# Fitting a nanobody to a UPF0235 protein

A glutamate projects from a helix of the target, a charged landmark beside a patch of leucine and valine side chains. The target is UPF0235 protein G4O13_00445 from Chloroflexota, or possibly one domain of it, and the binder is a nanobody. All structures here are computed, so every effect on binding is a prediction and none is a measurement.

Target sequence: MSQKKATIQVHVQPGARSNELSWLEDGILRVKVTAPPRKGRANQALVALMAEVLGVPKSAVQIIRGTTGRRKLLAIQGLDSGELKKRLSVVEAGK

Starting nanobody: QVQLQESGGGLVQAGGSLRVSCAASGRTSSIKVMAWFRQAPGKEREFLAAMSSVRMTNYGDSVRGRFTISRDYAKNSVDLQLDGLRPEDTAVYYCAASRSYLGVRSVSDYDYWGQGTQVTVSS

Predicted starting complex, target first:
Amino acid sequence: MSQKKATIQVHVQPGARSNELSWLEDGILRVKVTAPPRKGRANQALVALMAEVLGVPKSAVQIIRGTTGRRKLLAIQGLDSGELKKRLSVVEAGK
Amino acid sequence: QVQLQESGGGLVQAGGSLRVSCAASGRTSSIKVMAWFRQAPGKEREFLAAMSSVRMTNYGDSVRGRFTISRDYAKNSVDLQLDGLRPEDTAVYYCAASRSYLGVRSVSDYDYWGQGTQVTVSS
């Protein structure tokens, strides 16, 4: 059976007062997490939040590029790009 | 497990403004989305606005630009500012809450409901 997969570019802001999602330009999703700006903790929080918002298991969310930087590429197993966009349709554009 | 209490309804003249508030109590950490709906007599419940715990917002088409959803973090409440009110805005305004980020516009997306607050707009 073929496996559905989508990717999304994110900009992670650790140490925020609250979790938050907003669209930046060019389809980049800004993700604020409350986890501290230590390597590993912010990534774990990012994966957990994205899994919860998208309704997929944590294991379906993988950081495939940019593990040490704020700009990251995520792979989401079990969704195609249309389904990914639909599940994020409640995210308002940031200004 | 979660109780929702609306307040702030009342009688207002056309063109006026009103602010309705929804306070959540109980196991509020499970709430991912809070929303406002309204129901006029003889009509189906209509989605107005939603705000998630990650500050995502969504507005119904009929109220875009007139109503503004906001969150009061100190009170753990979600408010709806109703501006430019018209007699057709007369309805019972309901607060709703969901344990899921998925789906925000449908009545069936919500797990908890308040009893509603009446808003009446006179000409």

Residues are numbered sequentially along each chain, with no antibody numbering scheme. Each round makes substitutions in the template, the best design so far.

At the start, the binder's Lys32 in CDR1 forms a salt bridge with that glutamate, Glu52. In CDR2, Val54 lies against target Asn19, Glu20 and Leu21, Arg55 pairs with Glu20, and Met56 touches Leu21, Val90 and Val91. In CDR3, Tyr101 covers target Glu52 and Val53, Leu102 meets Arg87, and Val104 meets Val90.

## Round 1

What does V54N + M56Y do in CDR2?

Prediction: A loss, and the template stays. Binder Val54 rests on target Asn19, Glu20 and Leu21 and shares a backbone hydrogen bond with Leu21, while Met56 sits among nonpolar side chains. The variant cannot be placed reliably, so its contacts are unknown. The polar asparagine or the bulky tyrosine may fit poorly.

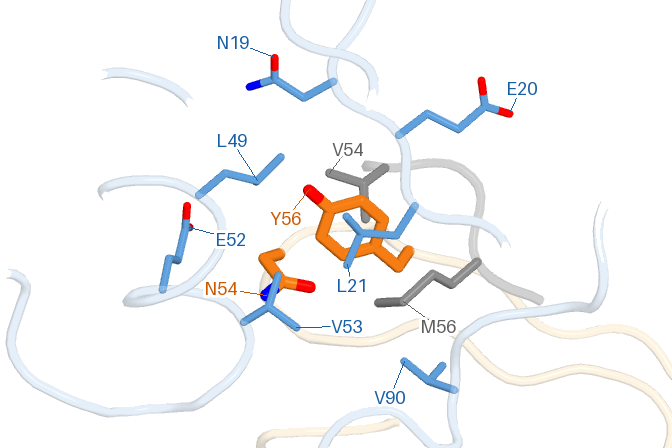
V54N + M56Y near target Glu20, Leu21 and Val90, with old side chains gray, new ones orange and target residues blue. In every panel, a dashed line is a polar contact in that particular model; the text follows the consensus of the predictions, so the two can differ.

## Round 2

How does V54N + T57Y + N58Y fare in the same loop?

Prediction: Predicted affinity decreases. Binder Thr57 and Asn58 only graze the target loop around Val90 and Glu92, and with tyrosines there the model finds no dependable fit. Asn54 is common to both losses, which casts suspicion on it without isolating it.

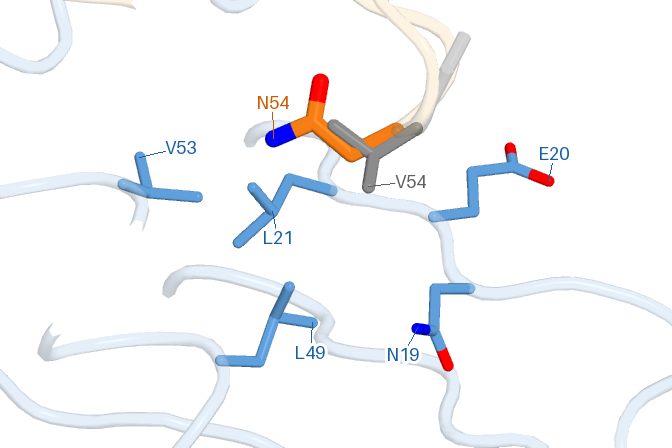
V54N near target Asn19, Glu20 and Leu21, with the variant laid onto the earlier design's pose.

## Round 3

What follows from R55K + N58D in CDR2?

Prediction: A gain, and this variant becomes the template. Binder Lys55 keeps the salt bridge to target Glu20, and Asp58 settles against Val90. Thr57 gains a backbone hydrogen bond with Val90, while Met56 loses Leu21 and now touches Val53, Val90 and Val91. Closer pairing with the Val90 loop may explain the gain, though neither substitution can take sole credit.

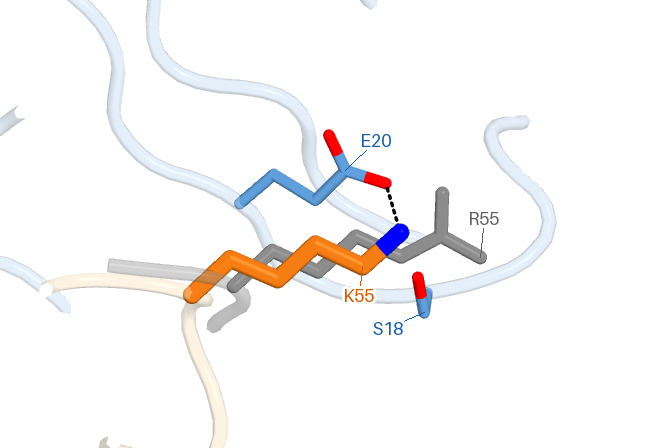
R55K beside target Ser18 and Glu20.

## Round 4

What happens with S30D + M56S + T57I, spanning CDR1 and CDR2?

Prediction: The predicted effect is negative, and the binding geometry becomes uncertain. Binder Ser30 has no lasting contact to lose. Serine at 56 offers the target's valines little nonpolar surface, and isoleucine lacks the hydroxyl with which Thr57 presumably hydrogen-bonds to target Glu92. Either could matter.

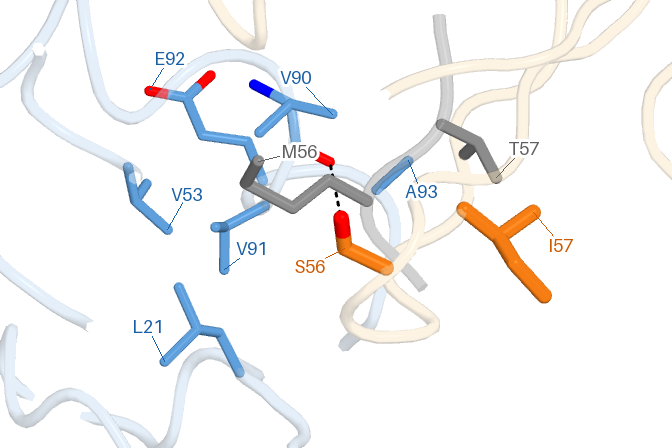
M56S + T57I near target Val53, Val90, Val91 and Glu92.

## Round 5

What do two CDR2 arginines, K55R + M56R, bring?

Prediction: A large loss, with no trustworthy model of the complex. Arginine at binder position 55 already paired with target Glu20 in the starting design, so Arg56 is the likelier problem. It puts a charge where methionine meets target Val53, Val90 and Val91.

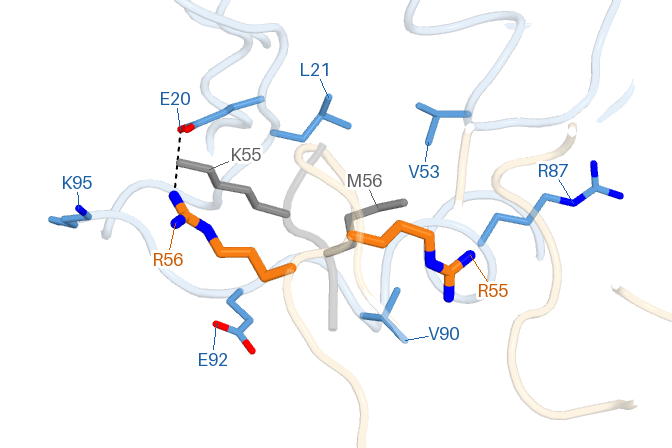
M56R + K55R near target Glu20, Val53 and Val90.

## Round 6

How does T57E + Y101F, in CDR2 and CDR3, compare?

Prediction: It is inferior by the score, and its placement is unresolved. Glutamate at binder position 57 may repel target Glu92, the threonine's hydrogen-bond partner. Phe101 also removes the hydroxyl from the ring that covers target Glu52 and Val53. The two effects cannot be separated.

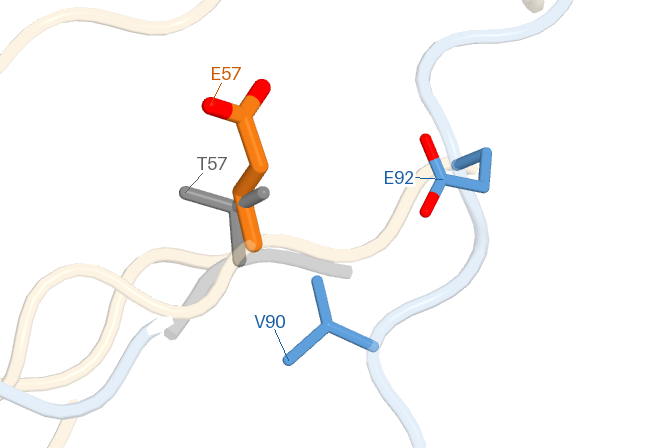
T57E beside target Val90 and Glu92.

## Round 7

What is the effect of K55R + T57A in CDR2?

Prediction: Predicted affinity falls. Binder Arg55 still touches target Glu20, but without a salt bridge. Ala57 only brushes Val90 and Glu92, and the threonine's hydrogen bonds to both are gone. These missing polar links plausibly account for the loss.

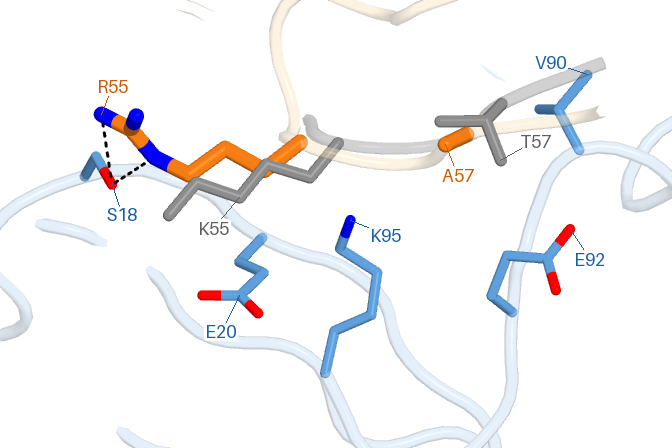
K55R + T57A near target Glu20, Val90 and Glu92.

## Round 8

What comes of S30D + M56T + V104L, one substitution in each CDR?

Prediction: Essentially no change, so the template is kept. In the binder, positions 30 and 104 have no lasting target contact before or after. Thr56 holds target Val90 and Val91 but gives up Val53. Binder Leu102 gains contact with target Leu54, while Thr57 loses its backbone bond to Val90. The gains and losses may roughly cancel.

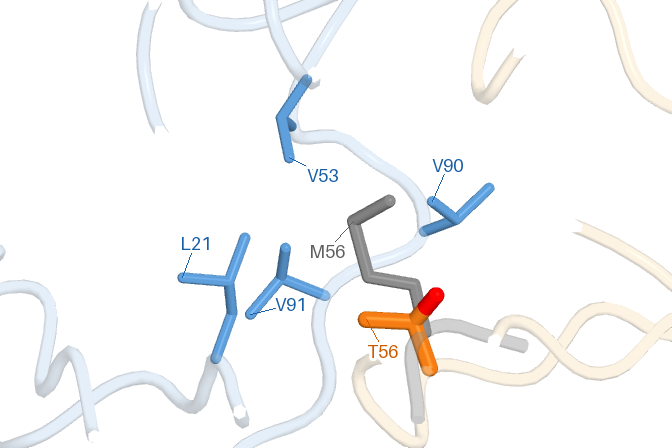
M56T among target Leu21, Val53, Val90 and Val91.

## Round 9

How do the aromatics of V54F + L102Y fare in CDR2 and CDR3?

Prediction: The predicted effect is strongly negative, and no convincing complex emerges. In the template, binder Val54 lies along the target's Leu21 strand and Leu102 rests on target Gly55. Either ring might crowd its site and push the backbones apart.

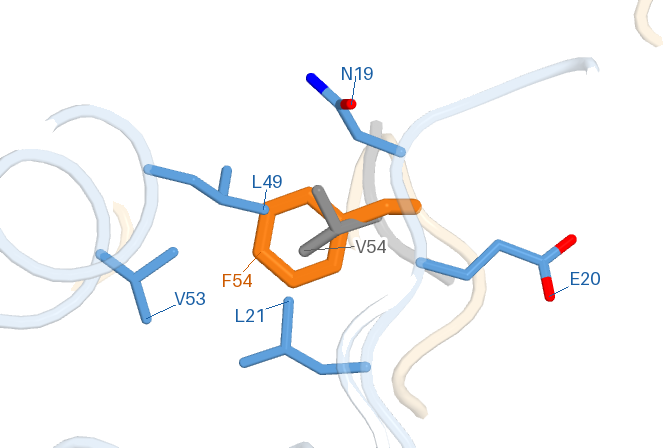
V54F near target Asn19, Glu20, Leu21 and Leu49.

## Round 10

What does K55R + M56L do to CDR2?

Prediction: Predicted affinity drops sharply, leaving the pose in doubt. Leucine is nonpolar like methionine, so greasiness alone seems insufficient at binder position 56. Its branched end may fit badly against target Val90 and Val91, although Arg55, facing Glu20, could contribute.

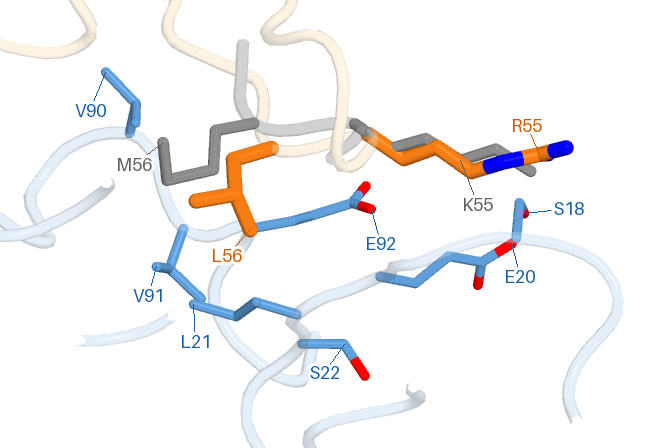
M56L + K55R near target Glu20, Leu21, Val90 and Val91.

## Round 11

What results from K32N + V54T + L102T, across all three CDRs?

Prediction: A large loss, with no settled binding mode. Binder Asn32 lacks the charge for a salt bridge to target Glu52. The threonines add polarity where binder Val54 meets target Leu21 and where Leu102 meets Gly55. Any of the three could be responsible.

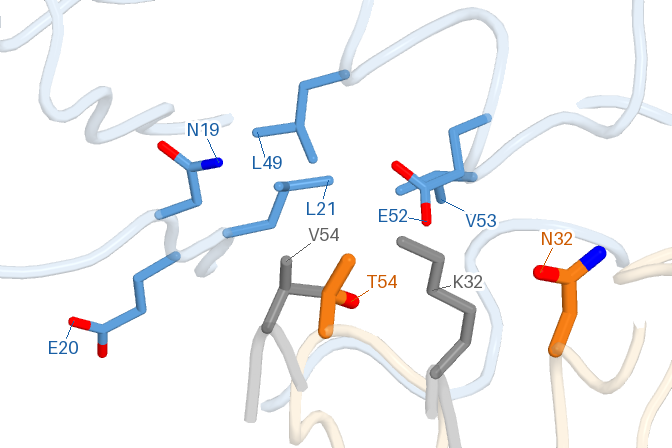
V54T + K32N near target Glu20, Leu21 and Glu52.

## Round 12

What about V54T + Y101F, in CDR2 and CDR3?

Prediction: It is far inferior by the score and cannot be positioned with confidence. Threonine resembles valine in shape but brings a hydroxyl toward target Leu21, while Phe101 takes one away near target Glu52. Both have appeared only in losing combinations, so neither is singled out.

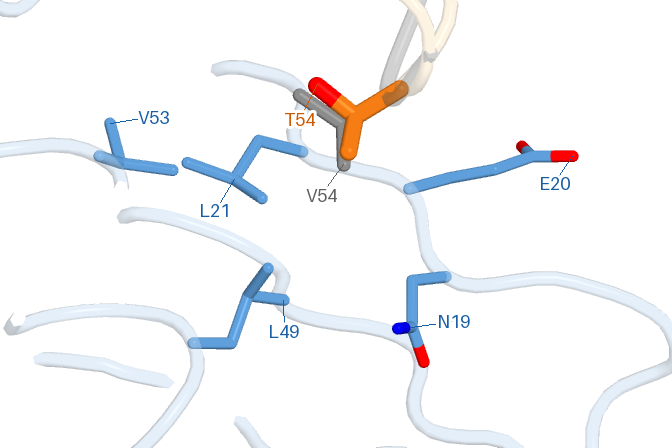
V54T near target Asn19, Leu21, Leu49 and Val53.

## Round 13

How does K32M + V54M + T57H perform in CDR1 and CDR2?

Prediction: Predicted affinity decreases greatly, and the new contacts cannot be read. Binder Met32 removes the charge facing target Glu52, Met54 lengthens the side chain beside Leu21, and His57 puts a ring next to Glu92. Lost charge pairing and crowding are both plausible causes.

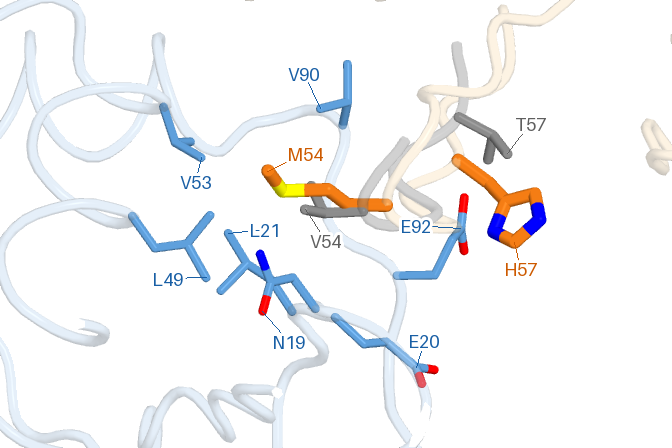
V54M + T57H near target Glu20, Leu21, Val90 and Glu92.

## Round 14

What follows from M56F + D58G + L102K in CDR2 and CDR3?

Prediction: A steep loss, without a credible pose. Binder Phe56 may be too bulky for the target's valines, and Gly58 removes a side chain that touches Val90. Lys102 brings a charge to a nonpolar contact with target Gly55.

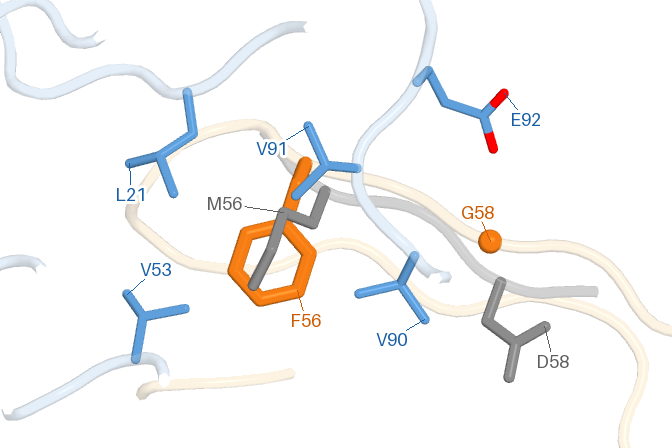
M56F + D58G near target Val53, Val90, Val91 and Glu92.

## Round 15

What does K55R + M56S yield in CDR2?

Prediction: The predicted effect is negative, and the complex is again poorly defined. Binder Arg55 keeps a positive charge for target Glu20, but Ser56 offers little to Val90 and Val91. Threonine was tolerated here in round 8, which hints that its extra methyl group matters, though the accompanying substitutions differ.

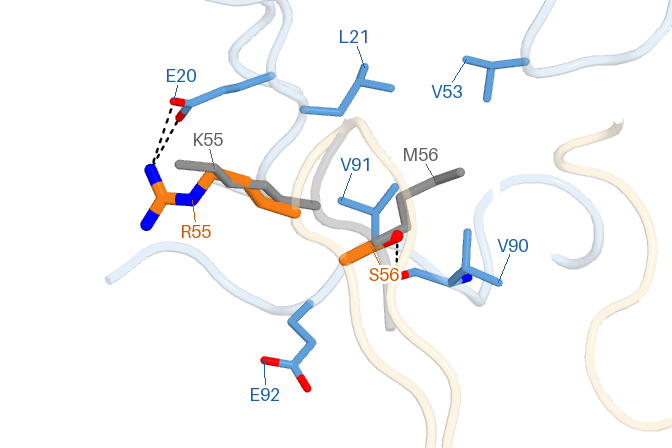
M56S + K55R near target Glu20, Val90 and Val91.

## Round 16

What happens with K32R + M56T + D58N in CDR1 and CDR2?

Prediction: A large gain, making this the template. Binder Arg32 keeps the salt bridge to target Glu52. Thr56 touches Leu21, Val90 and Val91, and both it and the restored Asn58 hydrogen-bond to the Val90 backbone. The binder's framework residue Arg64 gains a salt bridge with target Glu92, Tyr101 reaches Val90, and Leu102 reaches target Leu54.

In exchange, binder Lys55 loses its salt bridge and Thr57 its hydrogen bonds to Val90 and Glu92. The round 8 variant also had Thr56 and showed no gain, so the benefit probably depends on the combination.

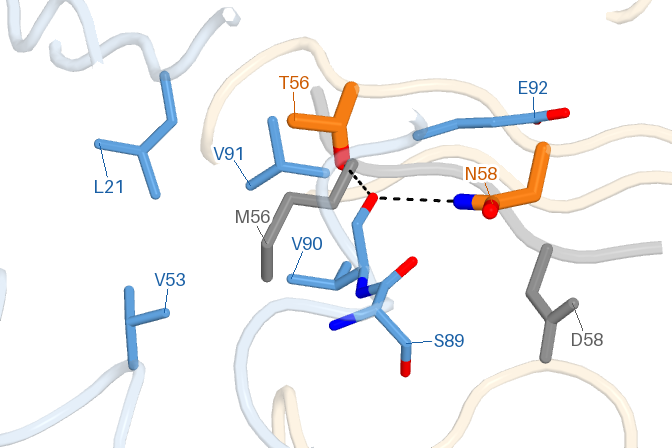
M56T + D58N near target Leu21, Val90, Val91 and Glu92.

## What the predictions favor

The best design is that of round 16, which carries K32R + R55K + M56T relative to the start. Its modeled interface is confident, and its predicted binding is far better than the starting design's.

Final nanobody: QVQLQESGGGLVQAGGSLRVSCAASGRTSSIRVMAWFRQAPGKEREFLAAMSSVKTTNYGDSVRGRFTISRDYAKNSVDLQLDGLRPEDTAVYYCAASRSYLGVRSVSDYDYWGQGTQVTVSS

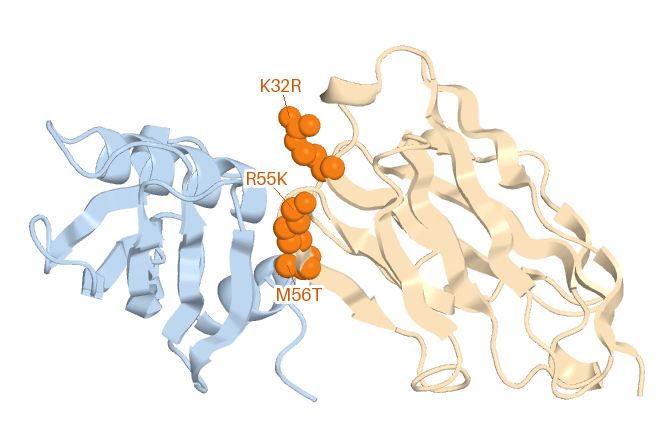
The final complex, with the target pale blue, the binder pale orange and side chains that differ from the start as orange spheres.

The predictions favor a nonpolar center with positive charges around it. At binder position 54, keep the compact valine, whose backbone pairs with target Leu21. Every variant with asparagine, threonine, phenylalanine or methionine there loses, though always alongside other substitutions. At 56, threonine offers both a small nonpolar surface for target Leu21, Val90 and Val91 and a hydrogen bond to the Val90 backbone, which Asn58 also engages. Methionine is workable too.

At the edges, the models favor arginine or lysine at binder position 32 for target Glu52, and Arg64 for Glu92. Lys55 stays against target Glu20, although a salt bridge there appears dispensable. In CDR3, keep Tyr101 over target Glu52, Val53 and Val90, Leu102 against target Leu54 and Arg87, and Val104 near Val90.

Combinations to avoid, on these predictions, are those that neutralize binder position 32, replace Val54 or Thr57, or put an aromatic, arginine, leucine or serine at 56.